# Side-chain preferences of a minibinder against Cystatin-S

A tryptophan in a loop near the C-terminus of Cystatin-S is the most distinctive residue of this site, offering a broad aromatic face beside acidic neighbors. The site also takes in strands, other loops and a hydrophobic N-terminal helix. The binder is an 84-residue, three-helix protein. All structures and binding outcomes here are computational predictions, not measurements.

Target sequence (Catarrhini): MARPLCTLLLLMATLAGALASSSKEENRIIPGGIYDADLNDEWVQRALHFAISEYNKATEDEYYRRPLQVLRAREQTFGGVNYFFDVEVGRTICTKSQPNLDTCAFHEQPELQKKQLCSFEIYEVPWEDRMSLVNSRCQEA

Starting binder: SDLNKENQKFLRDIYHDPKYKPLFKLLMDIFMEAAEEYVEEFYEENPNASEEEIEKLEEELYDHYAVFQIFMYELFRYLYDKSQ

In silico complex, binder last:
Amino acid sequence: MARPLCTLLLLMATLAGALASSSKEENRIIPGGIYDADLNDEWVQRALHFAISEYNKATEDEYYRRPLQVLRAREQTFGGVNYFFDVEVGRTICTKSQPNLDTCAFHEQPELQKKQLCSFEIYEVPWEDRMSLVNSRCQEA
Amino acid sequence: SDLNKENQKFLRDIYHDPKYKPLFKLLMDIFMEAAEEYVEEFYEENPNASEEEIEKLEEELYDHYAVFQIFMYELFRYLYDKSQ
């Protein structure tokens, strides 16, 4: 029985070759690479905000927690978009129901700061306007 | 390399661009339907597939998806460049 996927892939490979004949070799893509992300990028920021929102939903604390420092941000485009964040998370003086949480001051006393070092993995499916937290790992800082 | 990083970023930006997202979604849906049929046929032909056989299927699907992504990149690069 003919396999539609193999037929589709042959057609796609042929068309890609024809399209590429009008472009330079350096404009090729190698799928699956993981690269440093730009924190000023709109999509990177949306993924980070999603990770922090999910972290706060899972954390049994009345006080809102947010990034003190983003230690590393990376992205990968393969299928959807994967985002990887290493973040130092601090405890703010605001409760989770307050407005303007992104600018809320941090607790300054050491015993109240509750700093954590977290790694978040986010998978985004842009064509379905969907994000999910694939993995979350936190430890005391 | 930095050049491949820029090409990956281009494709990600296409994913979010309202002008291109509908076409991207259509092509992705077509690919995913064909891939799902391929997996169904695999398990029909191999109902007792070993762990090794399943790993080979996953590697094959990864390779097939890589070809699809190269096609998507070349197509949208062409369409984007033509629109400039």

Each mutant is built on and compared with the baseline, the best design up to that point. Mutations always refer to the binder.

## 1. His16Lys and Phe68Tyr

His16, in helix 1, rests against target Trp43 and Pro126 and hydrogen-bonds to Glu124, while Phe68, in helix 3, touches target Met12. The calculation disfavors the mutant. Lys16 keeps only the Trp43 contact, and Tyr68 adds target Leu8. Losing the histidine's fit and hydrogen bond is a plausible cause, although the mutations are not separated.

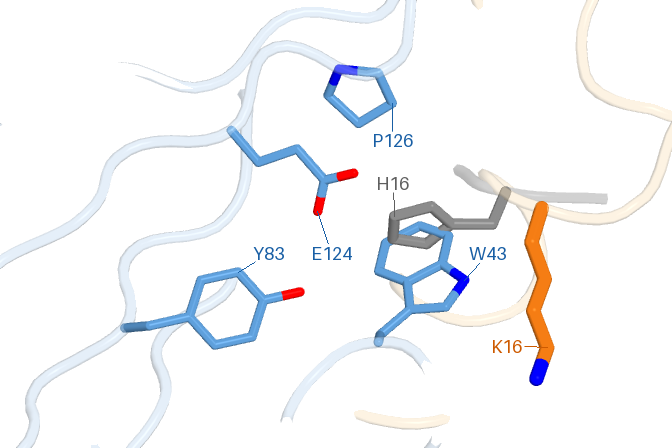
His16Lys, with the old side chain gray, the new one orange, and target Trp43, Glu124 and Pro126 blue. The close-ups each come from a single predicted structure, whose polar contacts are dashed; the discussion ignores those that don't recur across predictions.

## 2. Gln8Arg and Glu45Leu

Gln8, in helix 1, lies among target Ile29, Tyr35 and Thr77 and hydrogen-bonds to the target's Ile30 backbone. Glu45, in helix 2, grazes target Arg3. This pair is strongly disfavored. Arg8 keeps the backbone bond but trades Thr77 for Gly33, Leu45 makes no lasting contact, and binder Asn4 loses target Tyr35. A long, charged side chain may suit this loop poorly, and removing an acid near Arg3 may also matter.

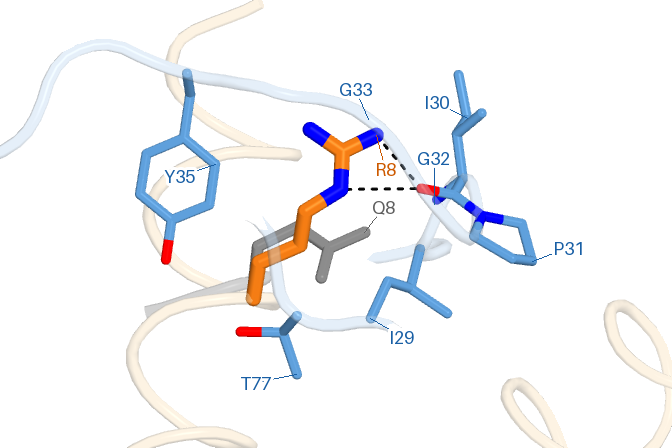
Gln8Arg among target Ile29, Ile30, Gly33, Tyr35 and Thr77.

## 3. Lys5Glu and Asn7Asp

In helix 1, Lys5 and Asn7 touch target Tyr35 and Ile29 and hydrogen-bond to the backbones of Asp36 and Arg28, respectively. The calculation is indifferent, and the baseline stays. Glu5 retains only Tyr35 and Asp7 disengages. The binder shifts, however, and its Gln8 gains hydrogen bonds to target Gly33 and Thr77, perhaps offsetting these losses and those at binder Asn4.

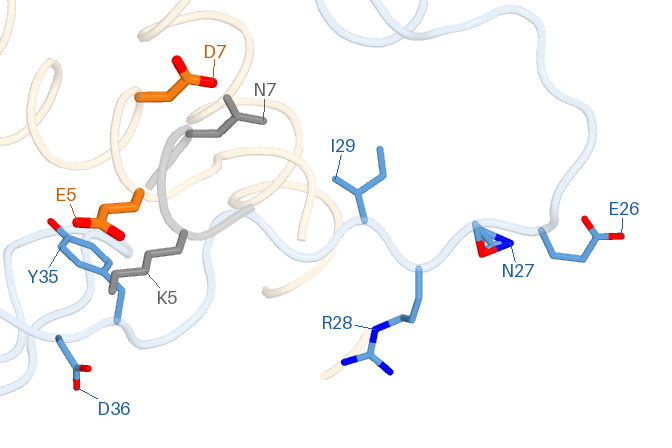
Lys5Glu and Asn7Asp beside target Arg28, Ile29, Tyr35 and Asp36.

## 4. Leu11Phe

Leu11, in helix 1, sits against the target's strand residue Thr77. Phenylalanine here is disfavored by the calculation. The ring keeps Thr77 and also reaches target Ile29, so the contacts alone do not explain the result. The space may accommodate leucine more readily than a rigid ring.

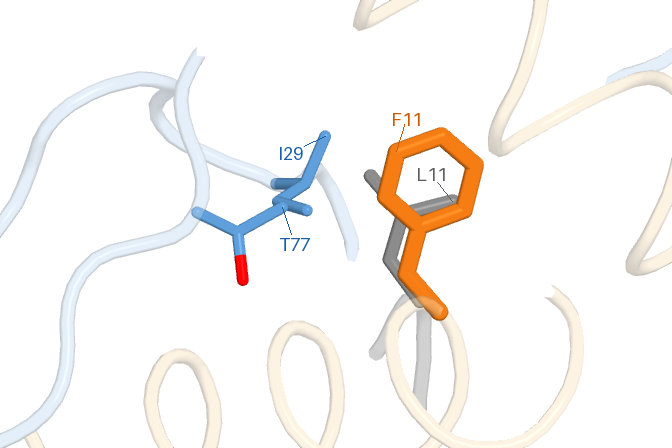
Leu11Phe with target Ile29 and Thr77.

## 5. Lys9Tyr and Arg12His

Along helix 1, Lys9 only brushes target Asp41, whereas Arg12 forms salt bridges with target Asp41 and Glu75 and lies against Trp43 and Val81. The mutant is disfavored. Tyr9 reaches target Asp36 and Glu75, and His12 keeps Val81 and hydrogen-bonds to target Tyr83, but the salt bridges disappear. A short, mostly neutral histidine probably serves this acidic patch less well.

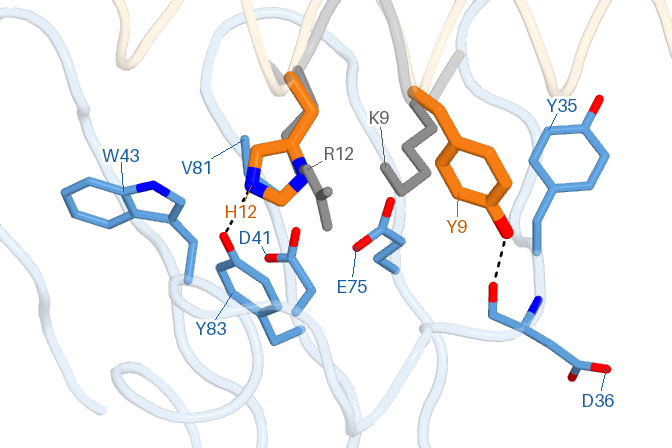
Arg12His and Lys9Tyr near target Asp36, Asp41, Glu75 and Tyr83.

## 6. Tyr65Gln and Gln69Glu

Both helix 3 residues touch target Phe78. Tyr65 hydrogen-bonds to the target backbone at Gly79, and Gln69 does so at Thr77 while also touching Pro31. The calculation favors this mutant, which becomes the baseline. Both new residues stay against Phe78, and Glu69 now bonds to Gly79, which binder Tyr15 releases. A carboxylate is a good acceptor for a backbone amide and may suit this loop, though neither mutation can be credited alone.

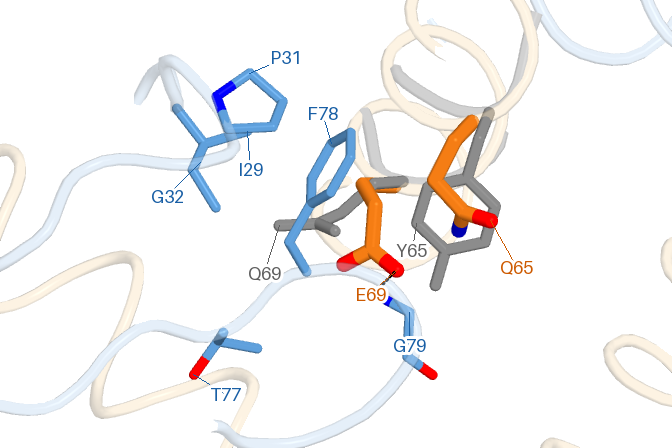
Gln69Glu and Tyr65Gln with target Pro31, Thr77, Phe78 and Gly79.

## 7. Gln65His and Glu74His

Gln65 contacts target Phe78, and Glu74, farther along helix 3, lies against target Ala16, Leu19 and Ala20. Together the histidines are disfavored. His65 retains Phe78, but His74 loses Ala16. The ring may follow the target helix less well than glutamate's flexible chain, although position 65 could share the cost.

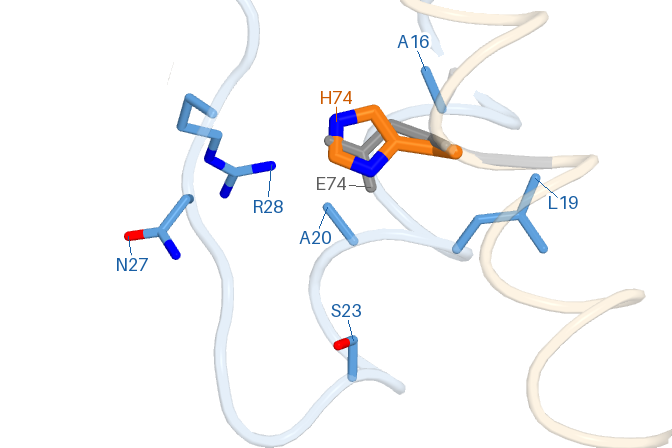
Glu74His beside target Ala16, Leu19 and Ala20.

## 8. Asn7His and Lys25Arg

Asn7 touches target Ile29 and bonds to the Arg28 backbone. Lys25, in helix 2, lies on target Trp127, the loop tryptophan, and pairs with Glu128. The calculation disfavors the combination. His7 and Arg25 keep the packing but lose the hydrogen bond and salt bridge, and binder Tyr73 loses its bond to target Asn27. Because mutant 3 tolerates losing the Arg28 bond, the other losses or histidine's bulk seem likelier causes.

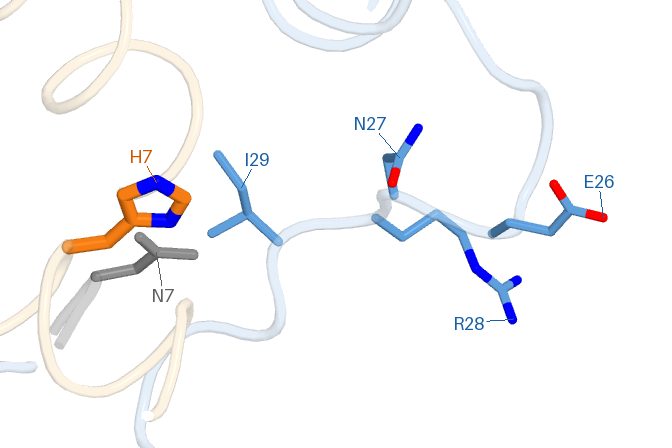
Asn7His next to target Glu26, Asn27, Arg28 and Ile29.

## 9. Leu3Gln and Met28Trp

Leu3, early in helix 1, touches target Glu26, and Met28, in helix 2, touches target Trp127. This pair is favored by the calculation and carried forward. Gln3 keeps Glu26, while Trp28 spans Trp127 and target Gly79. The indole may fill space between the loops, and glutamine may be a better neighbor for an acid, but their shares are unresolved.

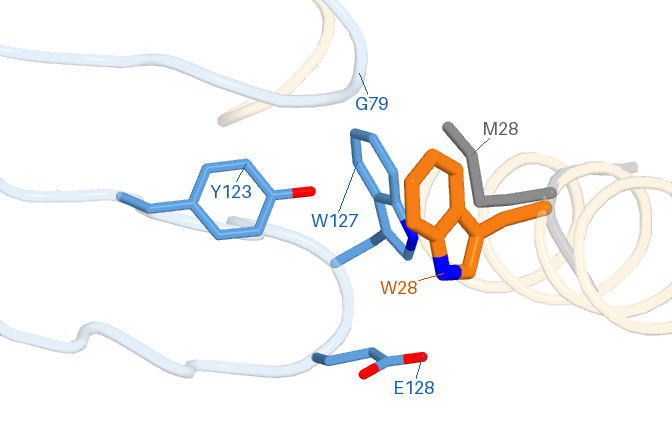
Met28Trp with target Gly79, Tyr123, Trp127 and Glu128.

## 10. Ala35Leu

Binder Ala35, in helix 2, scarcely reaches target Leu5. Leucine is neither favored nor disfavored, so alanine remains. Leu35 does meet Leu5, and binder Phe31 and Val67 gain target Met12, but this extra hydrophobic contact appears to add little to predicted binding.

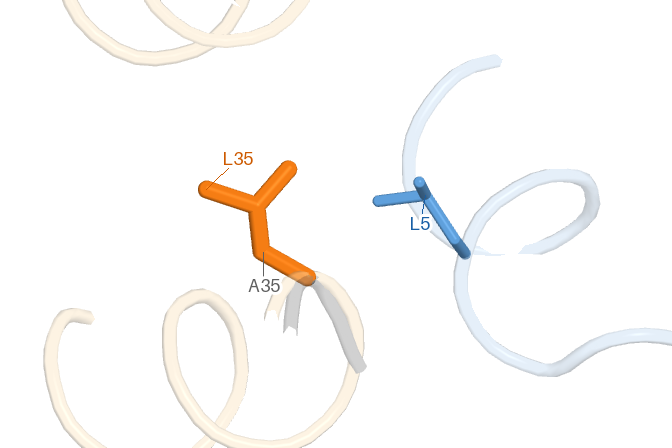
Ala35Leu beside target Leu5.

## 11. Ala35Val

The same alanine, at the fringe of target Leu5, is replaced by the β-branched valine. The calculation shows no preference, and the baseline holds. Val35 gains the same contacts as leucine, suggesting that this position is peripheral and fairly insensitive to shape.

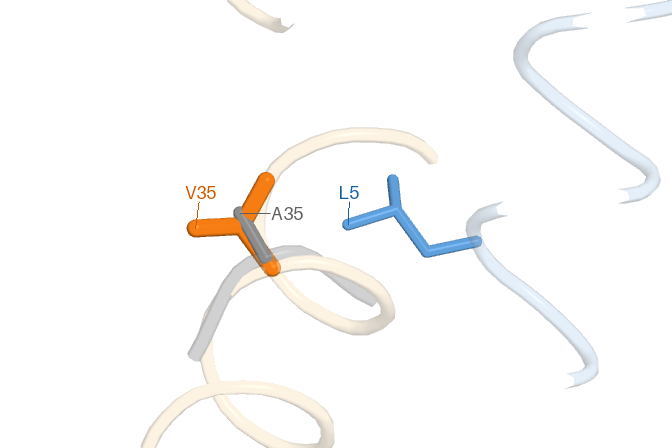
Ala35Val beside target Leu5.

## 12. Gln8Met and Ala66Ser

Gln8 now touches target Ile29 and Tyr35 and hydrogen-bonds to target Ile30 and Thr77. Ala66, in helix 3, contacts target Phe78. The mutant ranks level with the baseline and is not retained. Met8 gives up the hydrogen bonds but lies against target Ile29, Pro31, Tyr35 and Thr77, while Ser66 makes only glancing contact. Neutral packing may therefore substitute for polar bonding at position 8.

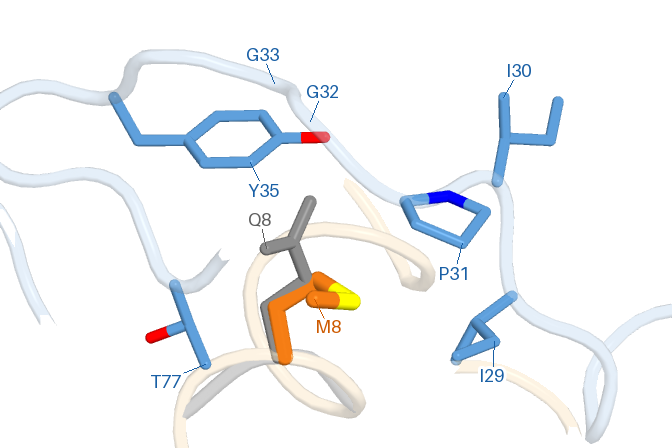
Gln8Met among target Ile29, Pro31, Tyr35 and Thr77.

## 13. His16Trp and His64Met

His16 sits against target Trp43 and Pro126 and bonds to Glu124, and His64, in helix 3, touches target Leu5 and Leu9. The calculation disfavors this mutant by a wide margin. Met64 keeps the same partners, whereas Trp16 adds target Arg46 but loses the hydrogen bond. Lys16 loses that bond too, which points to a preference for histidine, although neither substitution is tested alone.

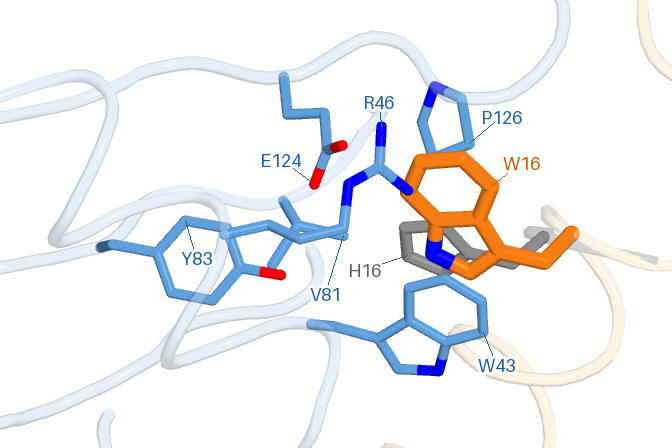
His16Trp near target Trp43, Arg46, Glu124 and Pro126.

## 14. Asn4Met and Ala34Phe

Asn4, in helix 1, hydrogen-bonds to the target's Tyr35 and Ile30 backbone, and Ala34, in helix 2, touches target Leu5. The pair is disfavored. Met4 touches Ile30 without bonding, Phe34 meets target Cys6 instead of Leu5, and binder Gln3 and Asn7 lose loop contacts. Either added bulk or lost polar bonds could be responsible, though the shifted mutant 3 tolerates losing Asn4's bonds.

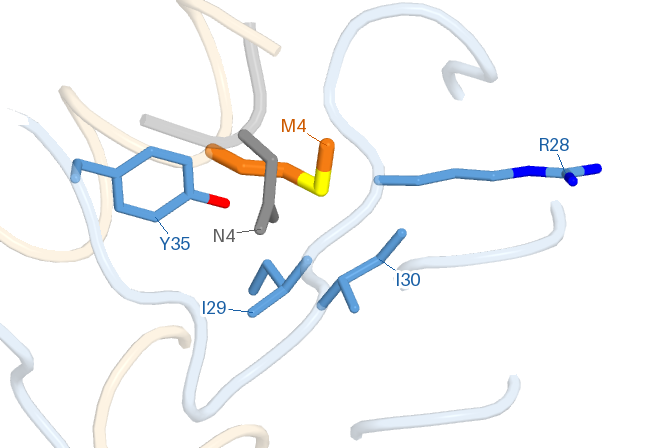
Asn4Met with target Arg28, Ile29, Ile30 and Tyr35.

## 15. Phe24Val

Phe24, in helix 2, lies against target Trp127. The smaller valine is favored by the calculation and enters the baseline. Val24 still touches Trp127, while new hydrogen bonds join binder Lys21 to the target's Pro126 backbone and binder Asp13 to target Trp43. With the bulky Trp28 one turn away, a smaller residue may let the helix settle against the loop.

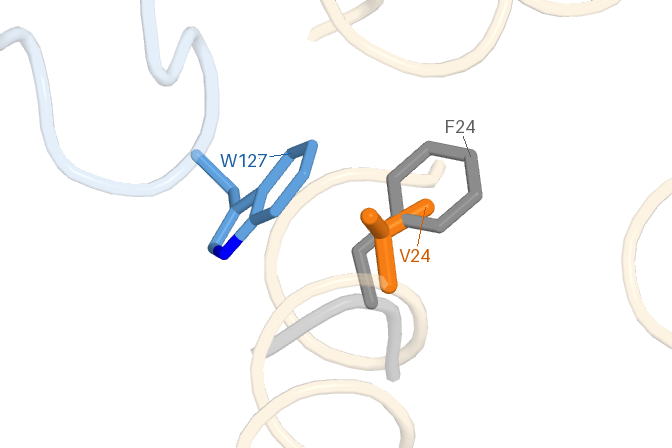
Phe24Val beside target Trp127.

## 16. Arg12Lys and Ala35Tyr

Arg12 bridges target Asp41 and Glu75 and touches Trp43 and Val81, while binder Ala35 skims target Leu5. The calculation favors neither version, leaving the baseline in place. Lys12 loses Trp43 but preserves the salt bridges, and the new tyrosine remains marginal to Leu5. Retained positive charge probably accounts for the tolerance.

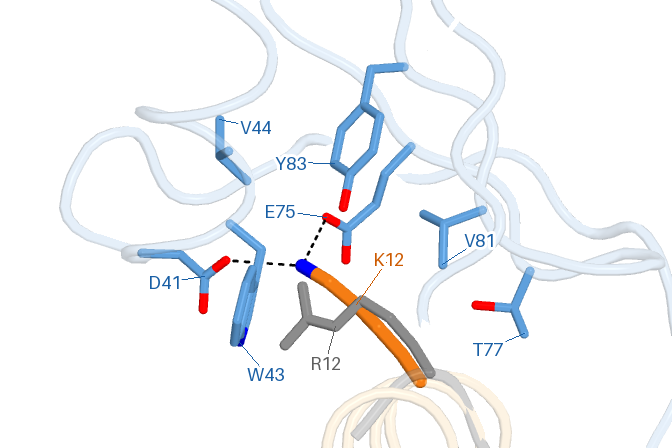
Arg12Lys with target Asp41, Trp43, Glu75 and Val81.

## 17. Arg12Lys

Here only Arg12, the partner of target Asp41 and Glu75, is changed. The predicted outcome is essentially unchanged, and arginine stays. Lysine again pairs with these acids while losing target Trp43. Set beside the histidine of mutant 5, this suggests that charge and reach matter more than the guanidinium group itself.

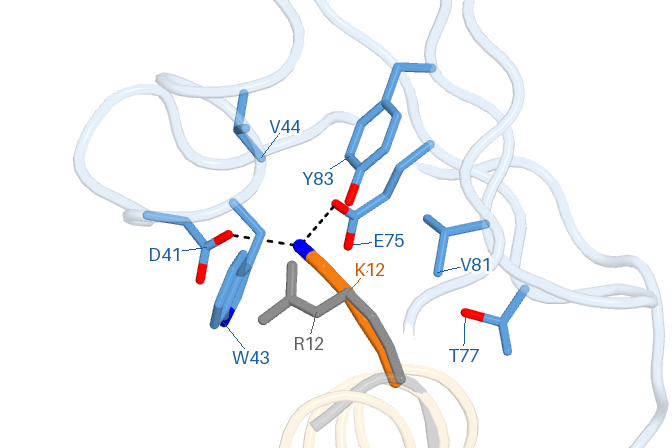
Arg12Lys near target Asp41, Glu75, Val81 and Tyr83.

## 18. Lys21Glu

Lys21, in helix 2, lies on target Trp127, bonds to the Pro126 backbone and forms a salt bridge with Asp129. The charge reversal is neither favored nor disfavored, and lysine is kept. Glu21 retains only Trp127. The contacts do not explain this tolerance, though polar pairs exposed to water often contribute little.

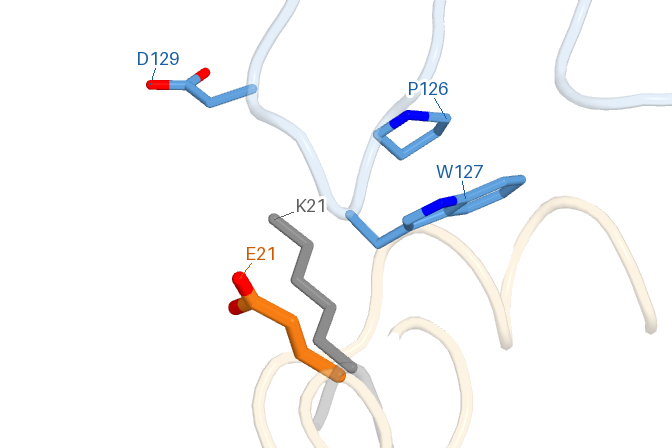
Lys21Glu beside target Pro126, Trp127 and Asp129.

## What the target wants from a binder

The best design overall is mutant 15, which carries Leu3Gln, Phe24Val, Met28Trp, Tyr65Gln and Gln69Glu. The calculation strongly favors it over the start, and its interface is predicted with confidence.

Final binder: SDQNKENQKFLRDIYHDPKYKPLVKLLWDIFMEAAEEYVEEFYEENPNASEEEIEKLEEELYDHQAVFEIFMYELFRYLYDKSQ

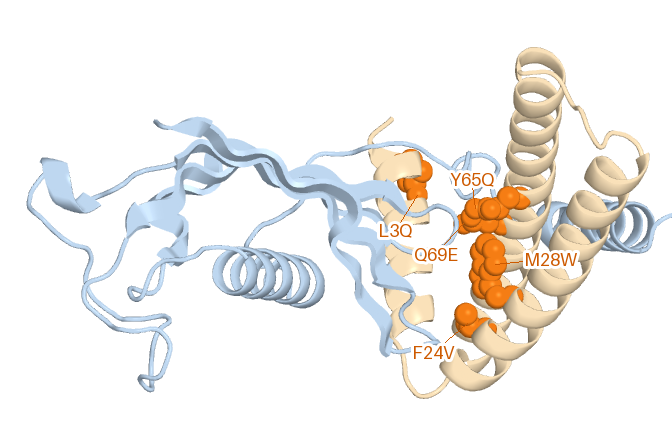
The final complex, with the target pale blue, the binder pale orange and side chains that differ from the start as orange spheres.

On helix 1, the predictions favor a long cation, arginine or lysine, at position 12 facing target Asp41 and Glu75, and histidine at 16 bonded to target Glu124. They prefer leucine to phenylalanine at 11 and accept a neutral glutamine or methionine at 8.

Around target Trp127, they favor a compact valine at binder position 24 alongside tryptophan at 28. At target Phe78 and Gly79, the preferred pairing is glutamine at 65 with glutamate at 69. Binder Phe31, Val67, Phe68 and Phe71 cover the target's N-terminal helix, and enlarging position 35 brings no predicted gain.

The changes to avoid, judging mostly from paired mutations, are replacing His16, removing the charge at 12, placing arginine at 8, and introducing rings at 7, 11, 34 or 74. Predicted binding appears to depend more on matching size and chemistry to each patch than on adding contacts.